Side-chain swaps in a minibinder against a nitroreductase

The target was a nitroreductase from Actinomycetota, or possibly one domain of it.

Target sequence: MADAHTFLYRKTGGRIGARVPGGRGRMLLLDHVGAKSGTLRTSPLLYVPDGDNLVLVASKGGFPKNPAWFHNLKANPETYVQVDDERRRVHTRLATATERPRLWDLAVTVWPGYEDYRRRTDREIPLVVLEPA

Starting binder sequence: LTLKEIIRILREIYYYYYHYYGINPEEFLKQFVEEMIEAGLSKEDVLKAAKIVLKMFKDDDDDDD

Computed backbone of the complex, before any changes:
Amino acid sequence: MADAHTFLYRKTGGRIGARVPGGRGRMLLLDHVGAKSGTLRTSPLLYVPDGDNLVLVASKGGFPKNPAWFHNLKANPETYVQVDDERRRVHTRLATATERPRLWDLAVTVWPGYEDYRRRTDREIPLVVLEPA
Amino acid sequence: LTLKEIIRILREIYYYYYHYYGINPEEFLKQFVEEMIEAGLSKEDVLKAAKIVLKMFKDDDDDDD
């Protein structure tokens, strides 16, 4: 069975599942292809708007390892997202060192808990920029 | 969607938010109940499912965690 969050988000155009409970952030659906399996997966993820770009935070709740979708995007950086009722083609890339401090501050504005996650892990939490393709 | 399916969906989505964002069950249920009803799901079934799921989350809190 497909992920229940993804199913409801997709079926309702984001009317169910696009708003983060208790926060001001919103979720998108990210398509990503398994780097080993080749299987298409779709994951609901909080995103940070930055002009025409969307930013994803590879925090995995502060766990010491990066989430699978991060590795999958590195292997296949061209993909699709759904934002509310709109499907968009995107090119994904790692945030540059120059833009990272600004993007991190934006991310914390959307979800302040990212600072707690940074404190929980020794790894630098990757920021992935989704550009319109 | 049946009552059983709504319960399963709410539990699955809650565990995702709890695991990644630490959201408490009351905040989660308040929002998802509202969204489901606005999207046209049966108010009676959604509220019944939410009550059942909240009890499940409360019972889990009685364990040492």
């Amino acid at each position: 069975m497909a992920d229940a969050h993804t199913f409801l988000y997709r079926k309702t155009g984001g009317r169910i599942g696009a708003r983060v409970p208790g926060g001001r952030g919103r979720m998108l659906l990210l398509d990503h292809v398994g780097a080993k399996s080749g299987t298409l997966r779709t994951s609901p993820l909080l995103y940070v708007p930055d002009g025409d770009n969307l930013v994803l935070v590879a925090s995995k709740g502060g766990f010491p390892k990066n989430p699978a979708w991060f590795h999958n995007l590195k292997a296949n950086p061209e993909t699709y997202v759904q934002v509310d009722d709109e499907r968009r083609r995107v090119h994904t890339r790692l945030a540059t060192a120059t833009e990272r401090p600004r993007l991190w501050d934006l991310a914390v504005t959307v979800w302040p808990g990212y600072e707690d996650y940074r404190r929980r892990t020794d790894r630098e939490i990757p920021l992935v920029v989704l550009e319109p393709a | 969607l049946t009552l059983k399916e709504i319960i399963r969906i709410l539990r699955e989505i809650y565990y995702y938010y709890y695991h990644y964002y630490g959201i408490n069950p009351e905040e989660f249920l308040k929002q998802f109940v509202e969204e489901m009803i606005e999207a046209g799901l049966s108010k009676e079934d959604v509220l019944k499912a939410a009550k059942i799921v909240l009890k499940m989350f409360k019972d889990d809190d009685d364990d040492d965690d």

All structures were modelled, and every effect on binding was a computational judgment of the predicted interface, not a measurement.

The first mutant, carrying Tyr17Asp and Phe32Gln, was flagged for lower predicted affinity. Binder Tyr17 had rested against target His5, Val20, Pro21 and Met27, and binder Phe32 against target Ile16, Gly17 and Pro21. With both rings gone, the binder could not be placed reliably. Polar side chains probably suited this largely nonpolar surface poorly, and the starting design remained the baseline.

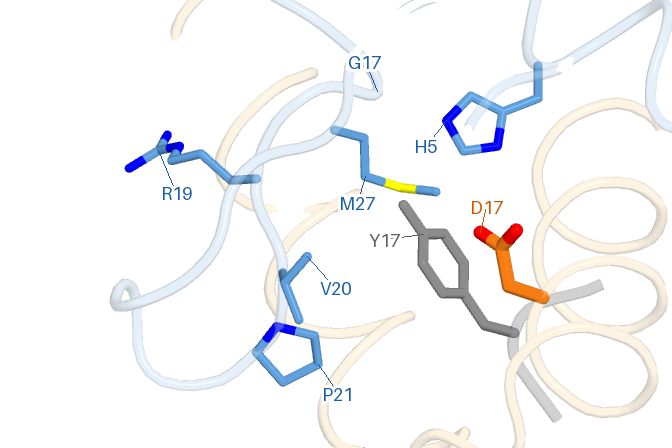
Binder Tyr17Asp near target His5, Val20, Pro21 and Met27, with the old side chain gray, the new one orange and target residues blue. In every panel, a dashed line is a polar contact in that particular model; the text counts only contacts that most of the models share.

His19Asn with Met36Gly rendered the binder less potent in the prediction. Binder His19 had only grazed target Phe63, whereas binder Met36 had leaned on target Ile16. No dependable binding mode emerged. Glycine removes the side chain and tends to destabilize helices, a plausible but unisolated cause, and both swaps were discarded.

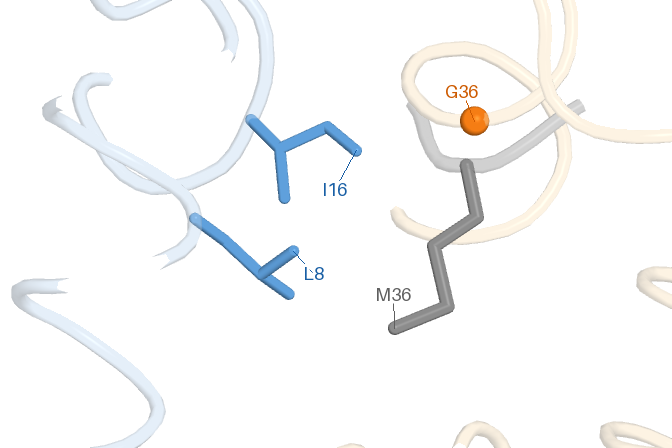
Binder Met36Gly beside target Leu8 and Ile16.

Next came Tyr20Gln, Glu27Leu and Glu35Ala, and computed affinity worsened. Binder Tyr20 had contacted target Lys60 and made a backbone hydrogen bond to target Tyr117, while binder Glu27 had scarcely reached the target. Binder Glu35 had touched target Ile16, hydrogen-bonded to the Gly17 backbone and formed a salt bridge with Arg19. Alanine's side chain can make neither polar interaction, but the mutant's placement was too uncertain to assign blame. It was dropped.

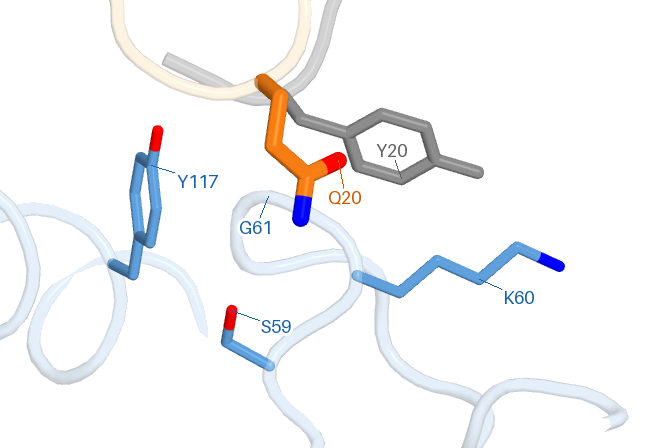
Binder Tyr20Gln near target Lys60, Gly61 and Tyr117.

Applied to the baseline, Tyr17Phe, Tyr21Phe and Glu27Val favored predicted binding. Both rings kept their target partners: His5, Val20, Pro21 and Met27 for binder Phe17, and Leu46 and Trp111 for binder Phe21. Binder Val27 settled against target Pro21, which the glutamate had only brushed. Elsewhere, binder Tyr20 gained contact with target Gly61, and binder Glu34 lost its salt bridge to target Arg19. Shedding hydroxyls and a charge beside nonpolar residues may have helped, and all three swaps entered the baseline.

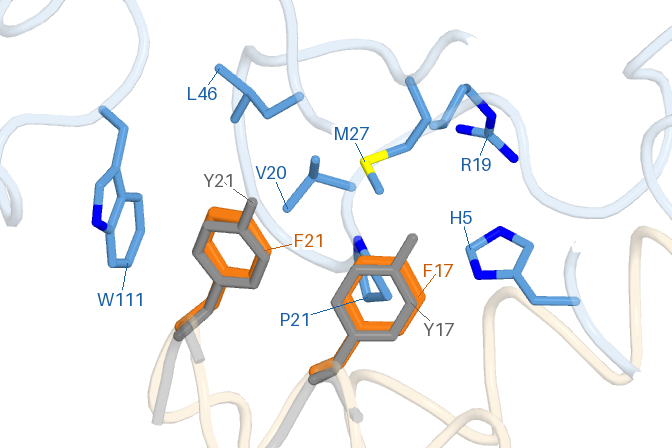
Binder Tyr17Phe and Tyr21Phe among target His5, Val20, Pro21, Met27, Leu46 and Trp111.

With Ile23Val and Asp60Glu present, the binder's modelled hold tightened. Binder loop residue 23 touched target Pro21 before and after, and residue 60, in the binder's third helix, had no lasting target contact in either form. The contacts did not explain the gain. Both swaps were kept.

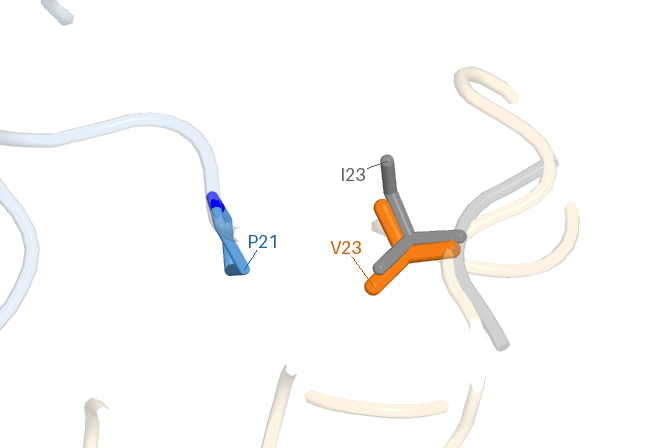
Binder Ile23Val beside target Pro21.

As for Glu35Asp, this mutant was predicted to bind more loosely and was set aside. The aspartate preserved the contact with target Ile16 and the salt bridge to Arg19 but lost the hydrogen bond to the Gly17 backbone, presumably because it is one methylene shorter. A new contact between binder Tyr16 and target His5 apparently did not compensate.

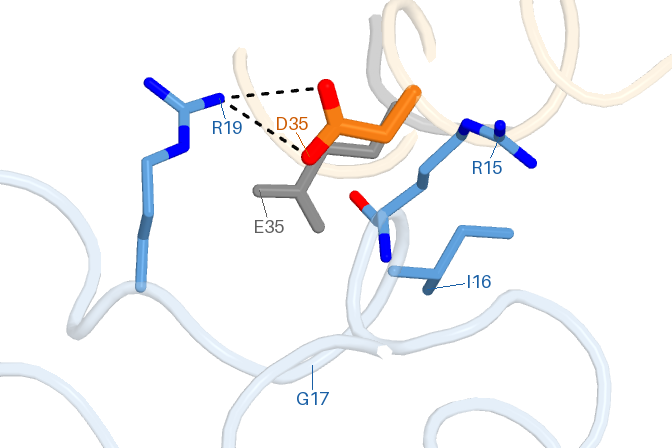
Binder Glu35Asp near target Arg15, Ile16, Gly17 and Arg19.

The mutant combining Phe17Leu, Glu35Gln and Ala39Trp registered a large drop in predicted affinity and was rejected. It removed the ring facing target His5, Val20, Pro21 and Met27, neutralized the partner of target Arg19, and put a bulky indole where alanine had met target Ile16. Any of these could have hurt, and there was no trustworthy complex to distinguish them.

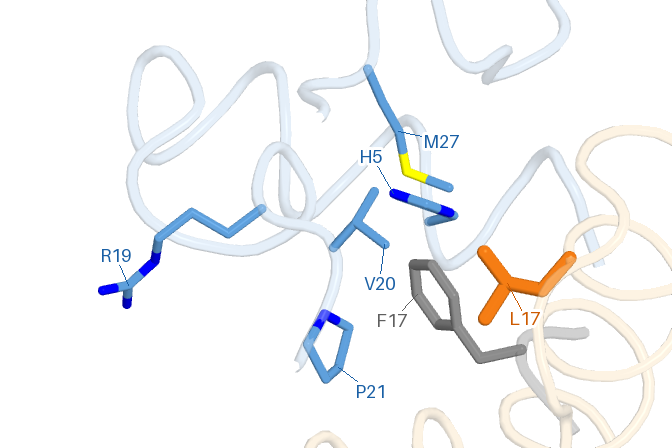
Binder Phe17Leu near target His5, Val20, Pro21 and Met27.

Phe32Tyr made the binder less potent by computation. The ring still lay against target Ile16 and Gly17 but lost Pro21, while binder Tyr16 picked up target His5. The added hydroxyl may have shifted the ring or been costly to bury, and the baseline retained phenylalanine.

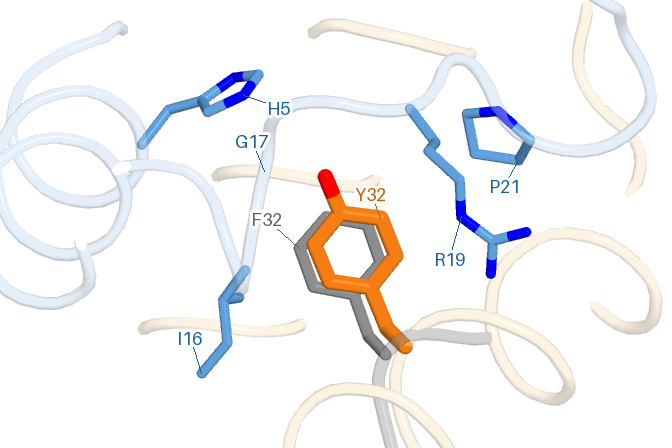
Binder Phe32Tyr beside target Ile16, Gly17 and Pro21.

Gln31Arg followed, and expected affinity declined. Binder Gln31 had touched target Arg19 and Pro21 and hydrogen-bonded to the Arg19 backbone. Arginine kept only the Pro21 contact and brought its positive charge close to that of Arg19, suggesting repulsion. Binder Glu35 also lost its salt bridge to that residue, and binder Val23 parted from target Pro21. The swap was not kept.

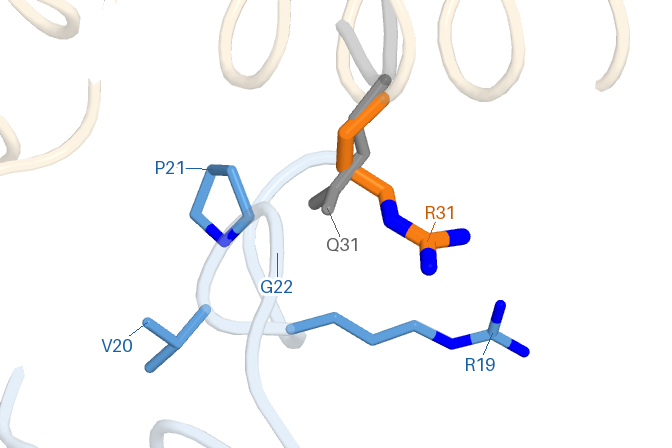
Binder Gln31Arg near target Arg19 and Pro21.

Introduced into the baseline, Phe17Glu and Phe32Leu disfavored modelled binding. Binder Glu17 retained only target His5, and binder Leu32 merely skimmed target Ile16 and Pro21. Binder Glu12 and Tyr16 lost their hydrogen bonds to the backbones of target Ala4 and Pro44, respectively. Tyr16 also traded target Met27 for Met1, and binder Tyr18 reached target Pro21. Losing both rings seemed to have rearranged the interface, and the pair was discarded.

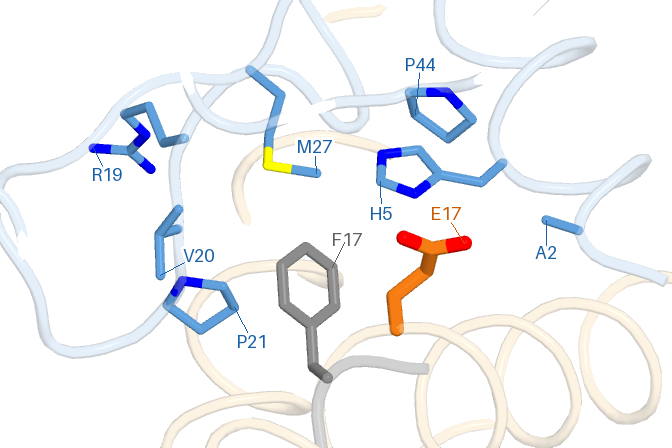
Binder Phe17Glu among target His5, Val20, Pro21, Met27 and Pro44.

With Ile9Met in place, the binder's predicted grip tightened greatly. The isoleucine, in the binder's first helix, had contacted target Ala4 and Leu8. Methionine kept both and added Phe7 on the same target helix. Its longer, unbranched side chain probably covered this hydrophobic patch more fully, and the mutant became the baseline.

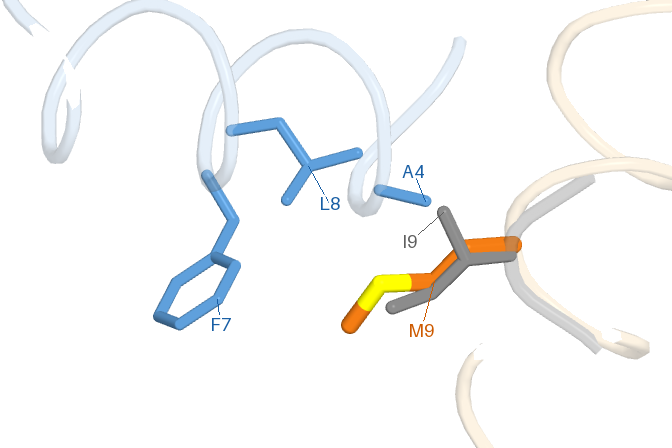
Binder Ile9Met beside target Ala4, Phe7 and Leu8.

In the case of Met9Lys, binding was predicted to be looser. Lysine reached the same target residues, Ala4, Phe7 and Leu8, so the contacts alone did not explain the result. The cost of holding a charged amine against a nonpolar patch was a likely reason, and methionine stayed.

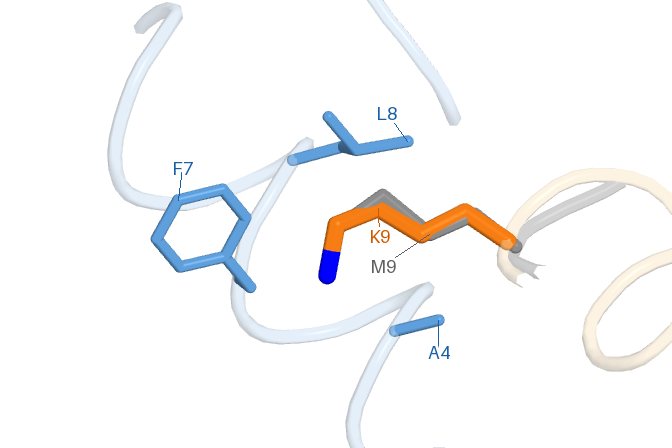
Binder Met9Lys beside target Ala4, Phe7 and Leu8.

The mutant with Glu12Val and Glu35Arg was flagged for far lower computed affinity, and its position on the target was unresolved. Binder Glu12 had hydrogen-bonded to the backbone of target Asp3 and Ala4, which a valine side chain cannot do. Arginine at binder position 35 reversed the charge that had paired with target Arg19. Either change might have been responsible, and neither was kept.

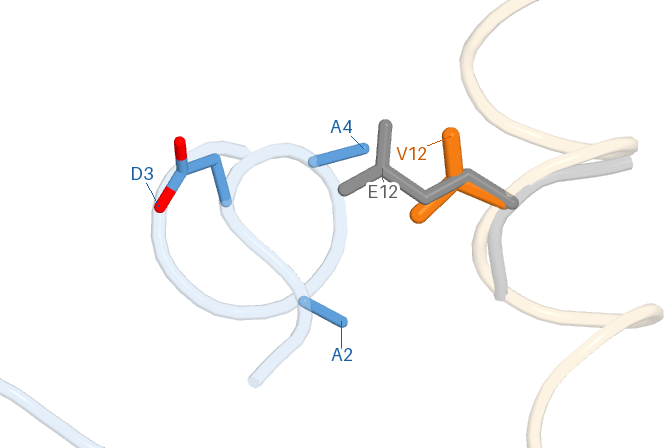
Binder Glu12Val, overlaid on the earlier design's pose, near target Ala2, Asp3 and Ala4.

Tyr16Phe with Phe57Ile rendered the binder more potent in the model. Binder Phe16 kept the tyrosine's contact with target Met27 and added His5, while binder Phe28 came against target Pro21. Binder residue 57 made no persistent target contact before or after. Position 16 offered the more direct explanation, although its effect was not isolated, and both swaps were carried forward.

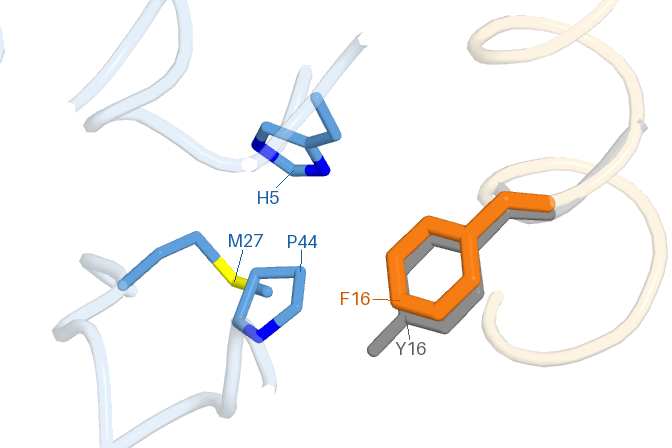
Binder Tyr16Phe near target His5, Met27 and Pro44.

Met9Leu was then evaluated, and predicted affinity worsened. Like the original isoleucine, leucine touched target Ala4 and Leu8 but missed Phe7. Together with the lysine result, this suggested that the site rewarded both reach and nonpolar character. The baseline was unchanged.

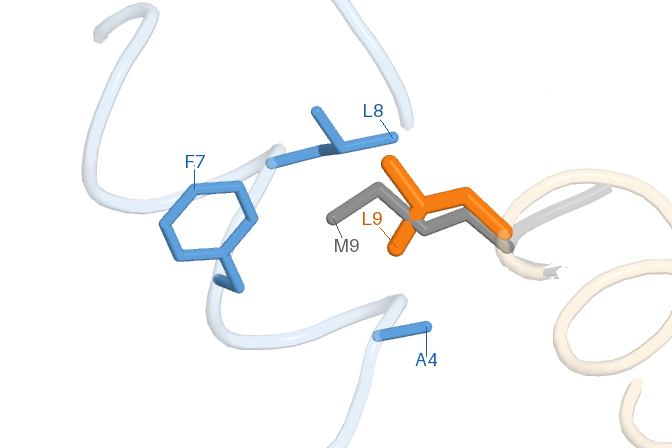
Binder Met9Leu beside target Ala4, Phe7 and Leu8.

Applied to the baseline, Phe17Val disfavored computed binding and was not adopted. Valine held on to target His5 but lost Val20, Pro21 and Met27. Binder Phe16 also lost target Met27, and binder Tyr20 lost target Gly61. Hydrophobicity alone therefore seemed insufficient at position 17, where the larger ring had spanned several target residues.

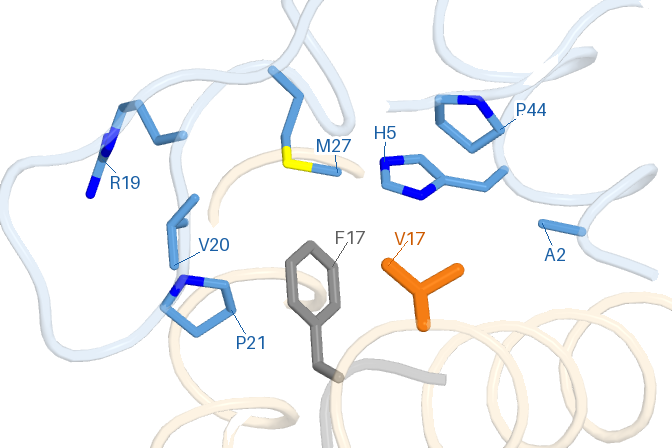
Binder Phe17Val near target His5, Val20, Pro21 and Met27.

The best design overall carried Ile9Met, Tyr16Phe, Tyr17Phe, Tyr21Phe, Ile23Val, Glu27Val, Phe57Ile and Asp60Glu. It was predicted to bind far better than the starting design, with a confidently modelled interface.

Final binder sequence: LTLKEIIRMLREIYYFFYHYFGVNPEVFLKQFVEEMIEAGLSKEDVLKAAKIVLKMIKDEDDDDD

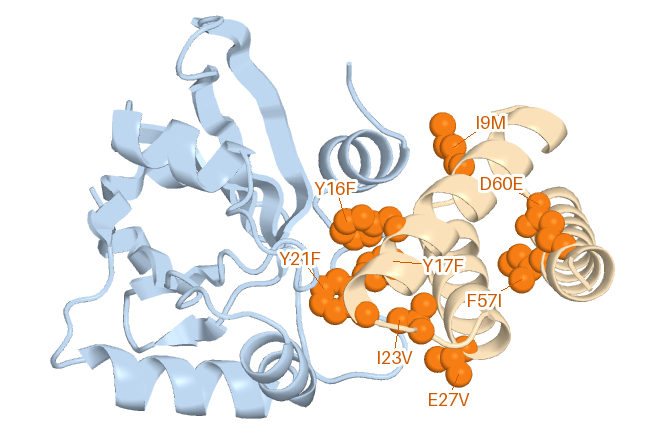
The whole final complex, with the target pale blue, the binder pale orange and the side chains that differ from the start as orange spheres.

Taken together, the predictions favored a hydrophobic binder face with a few well-placed polar groups. On the binder's first helix, they favored a long nonpolar methionine at position 9 for target Ala4, Phe7 and Leu8, and phenylalanine at 17 for target His5, Val20, Pro21 and Met27. Phenylalanines at 16 and 21 extended this face, the latter to target Leu46 and Trp111, although every tyrosine-to-phenylalanine gain came alongside other swaps. Binder Glu12 hydrogen-bonded to the target Ala4 backbone, binder Ile13 met target Ala4 and His5, and binder Tyr20 lay along target Lys60 and Gly61.

In the binder's loop and second helix, the favored design set nonpolar Val23, Val27 and Phe28 around target Pro21, and binder Phe32, Met36 and Ala39 around target Ile16. Near target Arg19, the predictions preferred a neutral glutamine at binder position 31 and a glutamate at 35, long enough to reach the target Gly17 backbone as well. They argued against lysine or shorter branched residues at 9, small or acidic residues at 17, tyrosine at 32, aspartate at 35 and positive charge beside target Arg19. Replacing binder Glu12, Tyr20 or Met36, shrinking Phe32 or enlarging Ala39 also looked unfavorable, but that evidence came only from combined swaps.